A tryptophan near the end of the target chain marks the site, lying in a strand just beyond a short helix and a loop. The target is a TIGR02450 family Trp-rich protein from Nitrosomonadales, possibly one domain of it, and the binder is an antibody Fv. Every structure and effect here is a prediction, with no binding measurements behind it.

Target: MNSLKRVTSPKKLLMSKWTAVSPSHKEKHFIVTKLVMPALHNQVIEHIEVEAVHSKRSQSIPLQQLNDTTIWSQGWV

Starting Fv: VH: EVQLQQSGPELVKPGASVKMSCKASGYTSTNYLMNWVKQSHGKSLEWIGRINPNSGKTFYNQKFKGKATLTVDKSSRTAHMELRSLTSADSALYFCVRLDLDLSKPSYYWGQGTTVTVSS VL: DILLTQSPAILSVSPGERVSFSCRASQSGNLVLHWYQQRTNGSPRLVIKYVNILLSGIPSRFSGSGSGTDFTLSINSVESEDIADYYCQQTHNNLLTFGGGTKLEIK

Predicted structure:
Amino acid sequence: MNSLKRVTSPKKLLMSKWTAVSPSHKEKHFIVTKLVMPALHNQVIEHIEVEAVHSKRSQSIPLQQLNDTTIWSQGWV
Amino acid sequence: EVQLQQSGPELVKPGASVKMSCKASGYTSTNYLMNWVKQSHGKSLEWIGRINPNSGKTFYNQKFKGKATLTVDKSSRTAHMELRSLTSADSALYFCVRLDLDLSKPSYYWGQGTTVTVSS
Amino acid sequence: DILLTQSPAILSVSPGERVSFSCRASQSGNLVLHWYQQRTNGSPRLVIKYVNILLSGIPSRFSGSGSGTDFTLSINSVESEDIADYYCQQTHNNLLTFGGGTKLEIK
Repeated sequence: MNSLKRVTSPKKLLMSKWTAVSPSHKEKHFIVTKLVMPALHNQVIEHIEVEAVHSKRSQSIPLQQLNDTTIWSQGWV
Repeated sequence: EVQLQQSGPELVKPGASVKMSCKASGYTSTNYLMNWVKQSHGKSLEWIGRINPNSGKTFYNQKFKGKATLTVDKSSRTAHMELRSLTSADSALYFCVRLDLDLSKPSYYWGQGTTVTVSS
Repeated sequence: DILLTQSPAILSVSPGERVSFSCRASQSGNLVLHWYQQRTNGSPRLVIKYVNILLSGIPSRFSGSGSGTDFTLSINSVESEDIADYYCQQTHNNLLTFGGGTKLEIK
């Protein structure tokens, strides 16, 4: 598996599954539930919402953060 | 508001070891990673390694394996780096660099640096 | 290992000019790329995270862009307080590397 190709386009991220490498608050497994629409129509999407499976708590994070292997592992592991 | 305090400058002879410290003040998050970075000649930045203070798990730049050892004192929550078998090439400014793992606001906080001078 | 090449080593511009800093990665892919500013006798500070996210407290004249192997930090109207060394930094497979830096000078 080529670890350099985690994130290709924002729309392909919807419903994708992720695991926090260093979980807190018992929040280990996450799903991307939303693309955060920019305030101006011609701006690119820079943020997404991830929802913890355990707590249903959602957080807005930078889209590019999913490439950070110190924070995220792809899939539920 | 996170401030990292590093131990003071070290003047040492070749072949010795030094151990420096890094402690956060004002903020006590338990979900963070502590990195260490060497800056040579006021310019070149090299990542040395990283420690997870809760698990003790470390990752090292291969160049610094055998040179650097990263530890955390759990009782004082103070991070340490030991450099062994010092040579003039180890003379540099060494930073601790804290990565907070708050998913919505991850950030890197840098200490003021510890100067190591190795002189014969 | 991913190598980051910053060019040029020195950028010399007049006040008010637009300047762009180049960072090129040796491999393409989904890189985590950050930009730091380091003033003389200071510690590096993060100015752009994740290619294009400006940190709070950093002037809006700073911006970041790029994809693949080519990344750019831009200042759209340089001010004297911007005199510093600028570094890109990446994370891949739990390893971090820095570029060699670009010094910004004012003519």

Numbering runs sequentially along each chain, and binder residues are labelled heavy or light. At the start, heavy L103 rests against that tryptophan, target W72, and against target F30 and Q59, while its backbone hydrogen-bonds to target Q65. Heavy N31 reaches the target loop at S22 and S24, and the light chain spreads along the target from P62 to T69. Each mutant is made from the template, the best design so far, and is compared with it.

## Heavy 99

Q: Heavy L99 in CDR-H3 only grazes target T70. What does heavy L99R do?

A: It is predicted to be harmless, with no clear gain, and the template stays. The arginine forms a salt bridge with target D68, hydrogen-bonds to T70 and lies against I71. Light V51 gains contact with target Q64, while heavy L101 loses its packing against I71. The cost of taking charged groups out of water may cancel what the new pair earns.

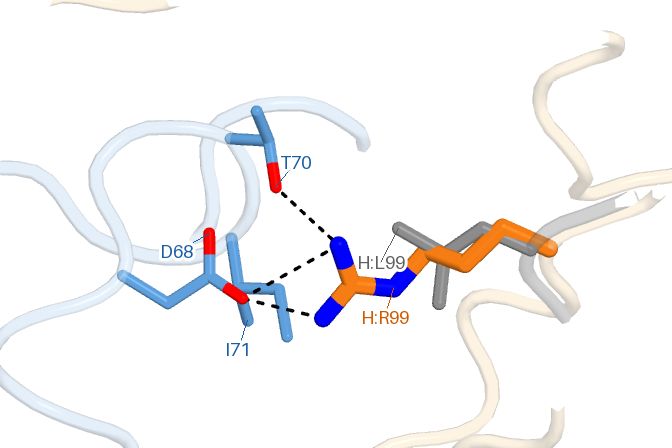
Heavy L99R near target D68, T70 and I71, with the old side chain gray, the new one orange and the target's residues blue. Throughout, dashed lines are the polar contacts of just the one model drawn; some don't hold up in repeat predictions, and the text doesn't count them.

## Light 28

Q: Light S28 in CDR-L1 brushes target L4. How does light S28K compare?

A: The two are level by the score, so the serine remains. The lysine finds no lasting partner and probably points into solvent.

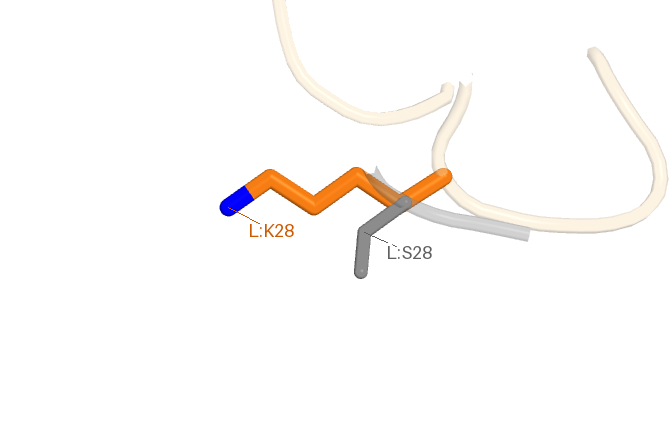
Light S28K, with no target residue close enough to be drawn.

## Light 50, 92 and 93

Q: Light Y50 in CDR-L2 lies against target P62, Q64 and Q65 and hydrogen-bonds to D68. In CDR-L3, light H92 skims target S3, L4 and T69, and light N93 skims T69. What follows from light Y50H+H92M+N93T?

A: The mutant is far inferior by the score and is dropped. It cannot be placed on the target with confidence. The tyrosine has the most substantial contacts to lose, but three simultaneous edits leave the cause open.

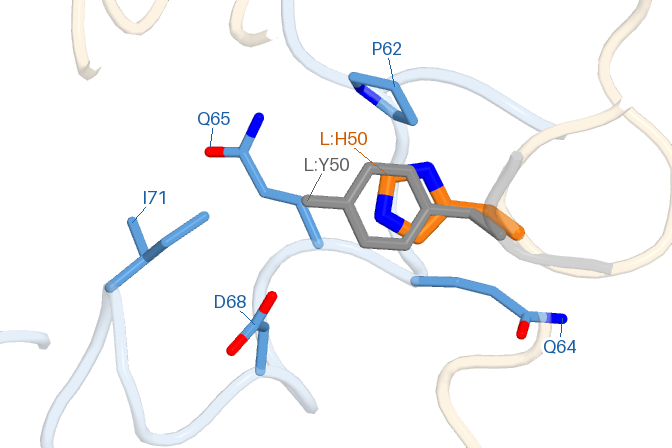
Light Y50H, with target P62, Q64, Q65, D68 and I71.

## Heavy 54

Q: Heavy N54 in CDR-H2 has no stable contact with the target. What happens with heavy N54R?

A: This mutant is predicted to bind more tightly and becomes the template. The arginine hydrogen-bonds to target S22 and the backbone of P23. Heavy N31 adds hydrogen bonds to target S22 and S24, and light N52 adds one to target E46, although heavy L101 loosens from target I71. The likely advantage is reach, since arginine can carry hydrogen-bond donors across a gap too wide for asparagine.

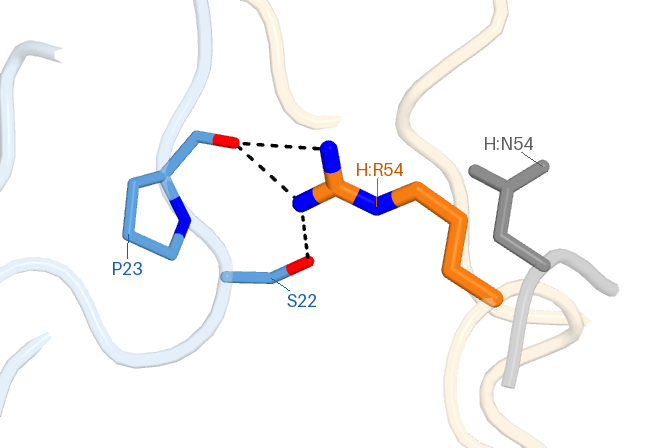
Heavy N54R, with target S22 and P23.

## Heavy 99 on the new template

Q: Heavy L99 still only grazes target T70. How does heavy L99R fare alongside heavy R54?

A: Again the score hardly distinguishes it, and the leucine stays. The salt bridge to target D68 returns, and heavy L33 meets target T70. However, heavy R54 loses its bond to target P23, and light N52 trades its bond to target E46 for simple contact. The gains and losses seem to balance.

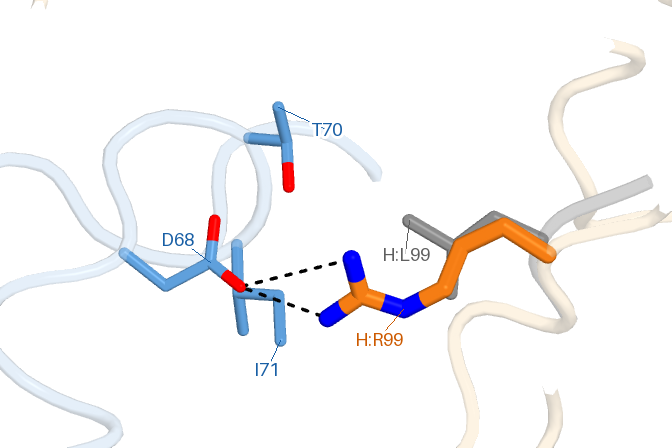
Heavy L99R, with target D68, T70 and I71.

## Lysine at light 50

Q: In this template, light Y50 covers target P62, Q64 and Q65. What is the effect of light Y50K?

A: It is predicted to be very harmful and is discarded. No reliable binding arrangement emerges. A flexible, charged chain is probably a poor substitute for a broad ring lying across a proline and two glutamines.

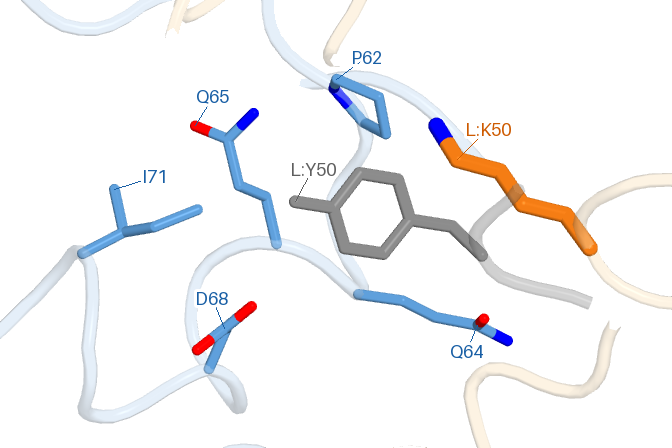
Light Y50K, with target P62, Q64, Q65, D68 and I71.

## Light 31

Q: Light L31 in CDR-L1 makes slight contact with target N67. Does light L31Q change anything?

A: Predicted binding is much the same, and the template is kept. The glutamine settles against target Q64, and the backbone of heavy S104 gains a hydrogen bond to target Q59. These additions bring no evident benefit.

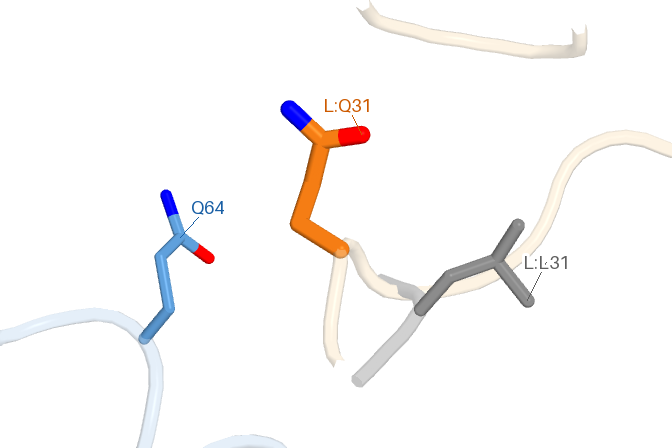
Light L31Q, with target Q64.

## Heavy 58

Q: Heavy T58 in CDR-H2 has no regular partner on the target. What comes of heavy T58K?

A: The edit is predicted to be harmless but is not adopted. Lysine finds no partner either, which suggests that the position lies outside the interface.

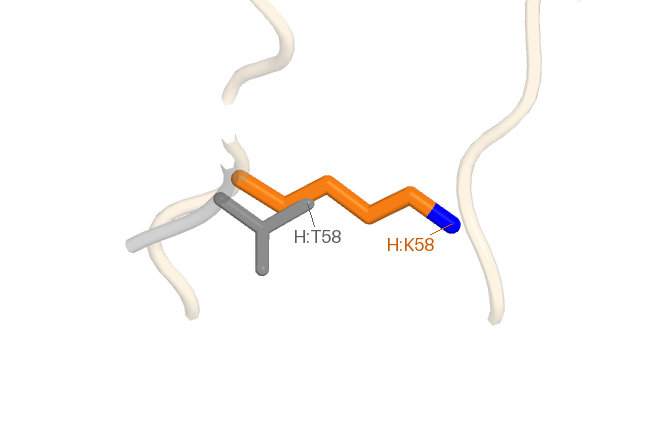
Heavy T58K, with no target residue near enough to be drawn.

## Histidine at light 50

Q: Light Y50 rests on target P62, Q64 and Q65. What does light Y50H do on its own?

A: The mutant is predicted to bind much more weakly, so the tyrosine stays. Histidine touches the same three residues, and light I53 even gains contact with target E46, so the contacts alone do not explain the drop. A smaller, more polar ring may cover this surface less well. This edit could by itself account for the earlier triple mutant's result.

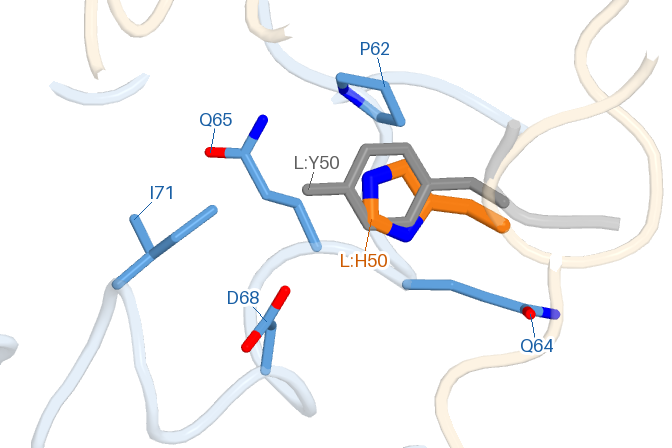
Light Y50H, with target P62, Q64, Q65, D68 and I71.

## Phenylalanine at heavy 106

Q: Heavy P106 in CDR-H3 lightly touches target Q65 and I71. Where does heavy P106F stand?

A: It ties with the template by the score and is set aside. The ring fits against target I71, but heavy N31 loses hydrogen bonds to target S22 and S24, and heavy R54 loses its bond to S22. A hydrophobic gain here may be paid for at the other loop.

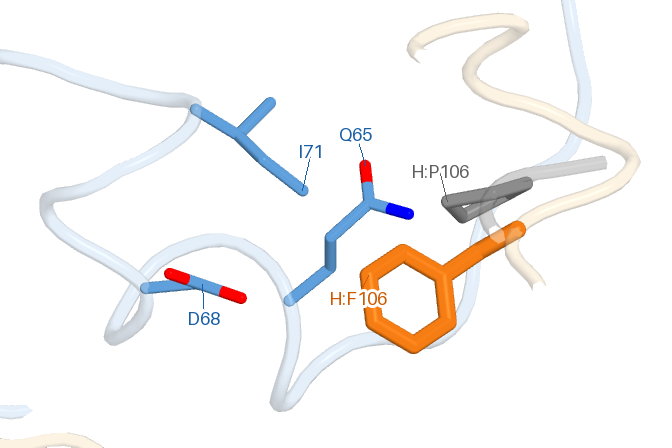
Heavy P106F, with target Q65, D68 and I71.

## Heavy 50 with light 30 and 50

Q: Heavy R50 in CDR-H2 grazes target T70. Light N30 in CDR-L1 shares a backbone hydrogen bond with target L4 and contacts L4, K5, R6 and N67, while light Y50 covers target P62, Q64 and Q65. What about heavy R50H + light N30L + light Y50L?

A: Together they are predicted to be harmful, and none is kept. Heavy H50 and light L30 have no lasting contacts, and light N52 loses its bond to target E46. Light L50 retains the tyrosine's three neighbours, and light L31 leans on target N67. Losing either the ring or the hold on the target's N-terminal loop could be responsible.

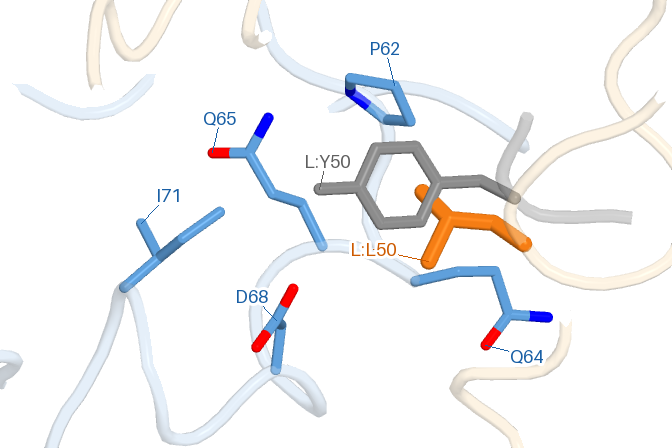
Light Y50L, with target P62, Q64, Q65, D68 and I71.

## Tyrosine at heavy 50

Q: Heavy R50 sits at the edge of target T70. How does heavy R50Y alone perform?

A: It is neither superior nor inferior by the score, and the arginine remains. The tyrosine presses against T70, while light N30 and N94 gain hydrogen bonds to the backbones of target R6 and T70, respectively. The position apparently accepts a ring without needing one.

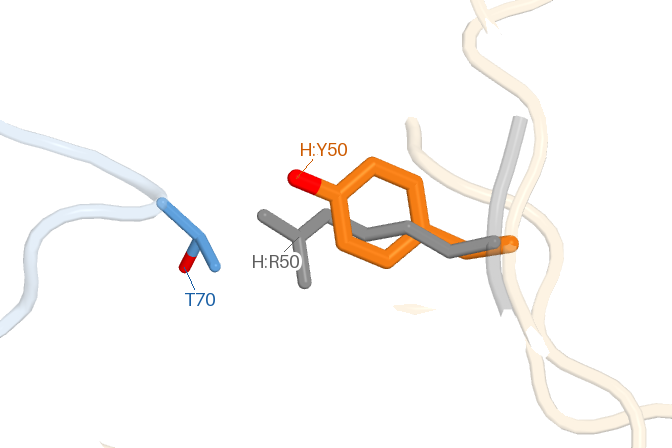
Heavy R50Y, with target T70.

## Heavy 101 with light 30 and 50

Q: Heavy L101 in CDR-H3 brushes target S22 and I71. Light N30 holds target L4 through R6 and N67, and light Y50 lies over target P62, Q64 and Q65. What results from heavy L101N + light N30H + light Y50H?

A: Much weaker binding is predicted, and the template stands. The modelled complex is too uncertain for its contacts to be read. Light Y50H is very harmful alone, so this mutant says little about the other two edits.

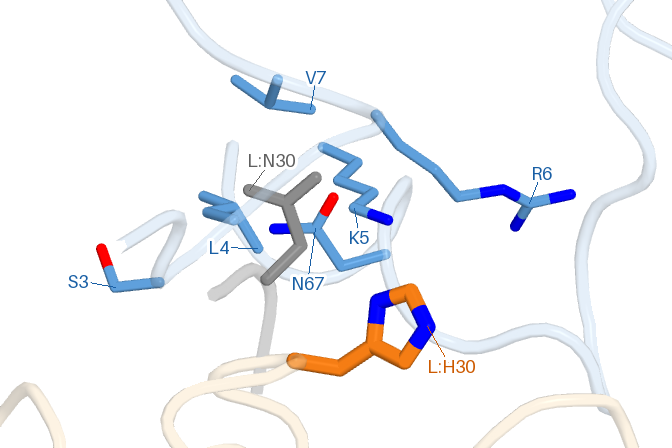
Light N30H, with target S3, L4, K5, R6, V7 and N67.

## Heavy 54 and 101 with light 29

Q: Heavy R54 hydrogen-bonds to target S22 and P23, heavy L101 skims target S22 and I71, and light G29 in CDR-L1 skims target L4. What do heavy R54N + heavy L101A + light G29D do?

A: The mutant is inferior by the score and goes no further. Heavy N54 and light D29 make no sustained contact, and heavy A101 only brushes target S22. The bonds that heavy N31 and light N52 gained with the arginine also disappear. Undoing heavy N54R is a plausible cause, though the other edits may contribute.

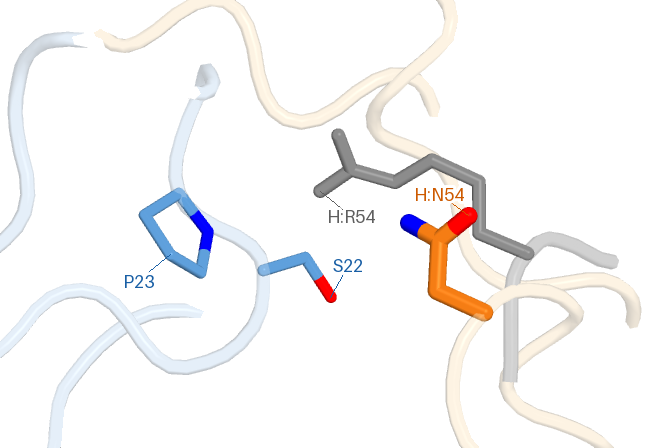
Heavy R54N, with target S22 and P23.

## Serine at light 50

Q: Light Y50 presents a ring and a hydroxyl beside target P62, Q64 and Q65. How does light Y50S fare?

A: It is predicted to be severely harmful and is rejected. The Fv has no dependable placement on the target. Serine keeps a hydroxyl but has neither the reach nor the surface of tyrosine, which again points to the importance of the large ring.

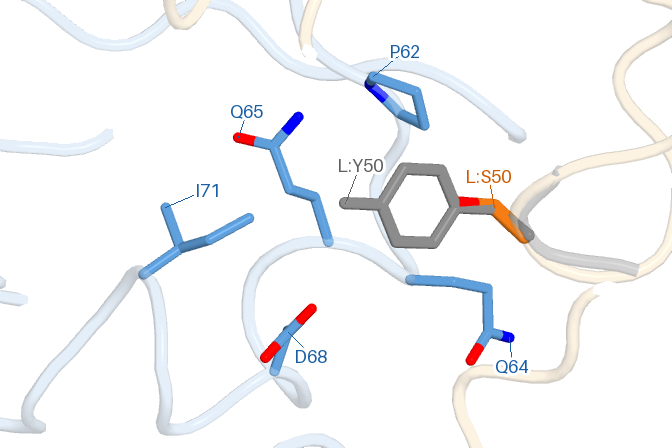
Light Y50S, with target P62, Q64, Q65, D68 and I71.

## Heavy 104 and 106 with light 51

Q: In CDR-H3, heavy S104 grazes target Q59 and S60, and heavy P106 grazes target Q65 and I71. Light V51 in CDR-L2 rests against target Q64. What is predicted for heavy S104A + heavy P106S + light V51T?

A: The combination is predicted to be helpful, and all three edits enter the template. Heavy S106 hydrogen-bonds to target Q65 and light T51 to target Q64, while heavy A104 lightly touches target Q59, S60 and I61. Light N94 gains a bond to the backbone of target T70, and heavy N31 loses some packing against target S22. Giving the helix's two glutamines hydroxyl partners is a likely benefit, but no single edit can take the credit.

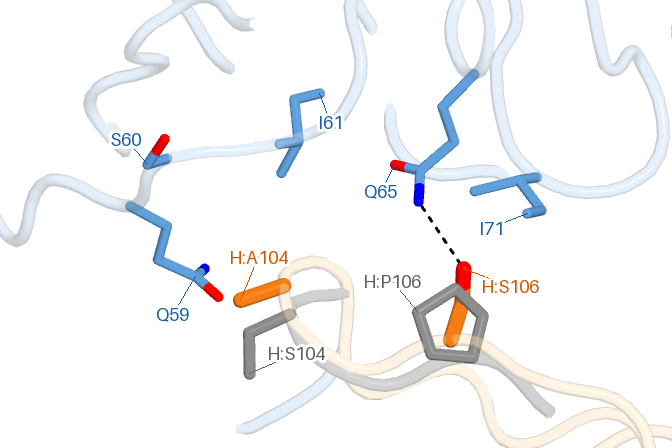
Heavy S104A+P106S, with target Q59, S60, I61, Q65 and I71.

## Light 93

Q: Light N93 in CDR-L3 has glancing contact with target M1 and T69. What does light N93D bring?

A: The score is essentially unchanged, so the asparagine stays. Aspartate only brushes target S3 and T69, and light N30 slips away from target R6. The charge appears to find no use here.

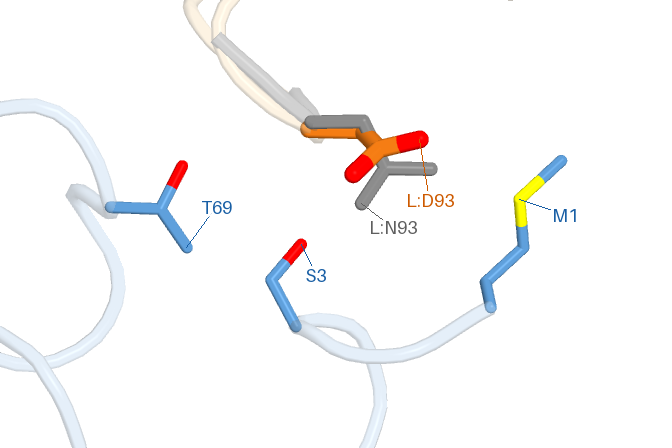
Light N93D, with target M1, S3 and T69.

## Aspartate at heavy 106

Q: Heavy S106 hydrogen-bonds to target Q65. What happens with heavy S106D?

A: The mutant is superior by the score and becomes the template. Aspartate keeps the bond to Q65, and light T91 gains contact with target D68. A carboxylate may accept a hydrogen bond from the glutamine's amide more strongly than a hydroxyl does, although the contacts do not establish this.

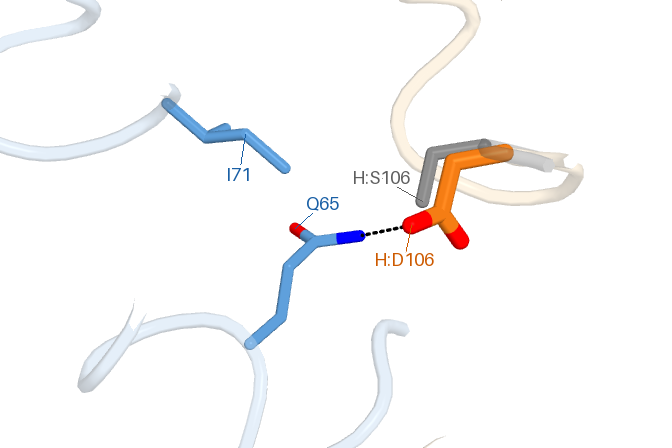
Heavy S106D, with target Q65 and I71.

## What the target wants

The best design carries heavy N54R+S104A+P106D and light V51T. It is far superior to the start by the score, and its interface is predicted with confidence.

Final Fv: VH: EVQLQQSGPELVKPGASVKMSCKASGYTSTNYLMNWVKQSHGKSLEWIGRINPRSGKTFYNQKFKGKATLTVDKSSRTAHMELRSLTSADSALYFCVRLDLDLAKDSYYWGQGTTVTVSS VL: DILLTQSPAILSVSPGERVSFSCRASQSGNLVLHWYQQRTNGSPRLVIKYTNILLSGIPSRFSGSGSGTDFTLSINSVESEDIADYYCQQTHNNLLTFGGGTKLEIK

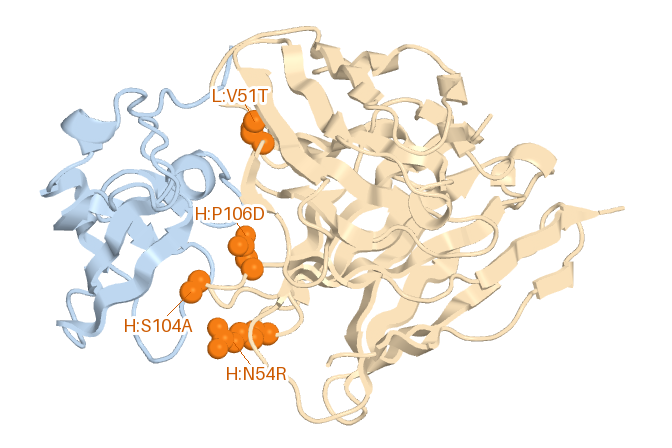
The whole final complex, with the target pale blue, the binder pale orange and the side chains that differ from the start as orange spheres.

Above all, the predictions favor tyrosine at light 50, spread across target P62, Q64 and Q65. Around it they favor short polar partners for the glutamines: aspartate at heavy 106 for Q65, and threonine at light 51 for Q64, though the latter is tested only in combination. At heavy 54 they favor the long reach of arginine, which works beside heavy N31 on the target loop from S22 to S24.

Other contacts persist without being tested individually. Heavy L103 supplies a hydrophobic side chain for target F30 and W72, light N30 and V32 meet target N67, and light N94 hydrogen-bonds to target T69 and T70.

The main thing to avoid is a smaller or charged replacement for light Y50, and giving up heavy R54 is also disfavored. Charges added at light 28, light 93 or heavy 58 bring no predicted gain. Neither do a salt bridge from heavy 99 or rings at heavy 50 and 106, even though each makes a new or closer contact.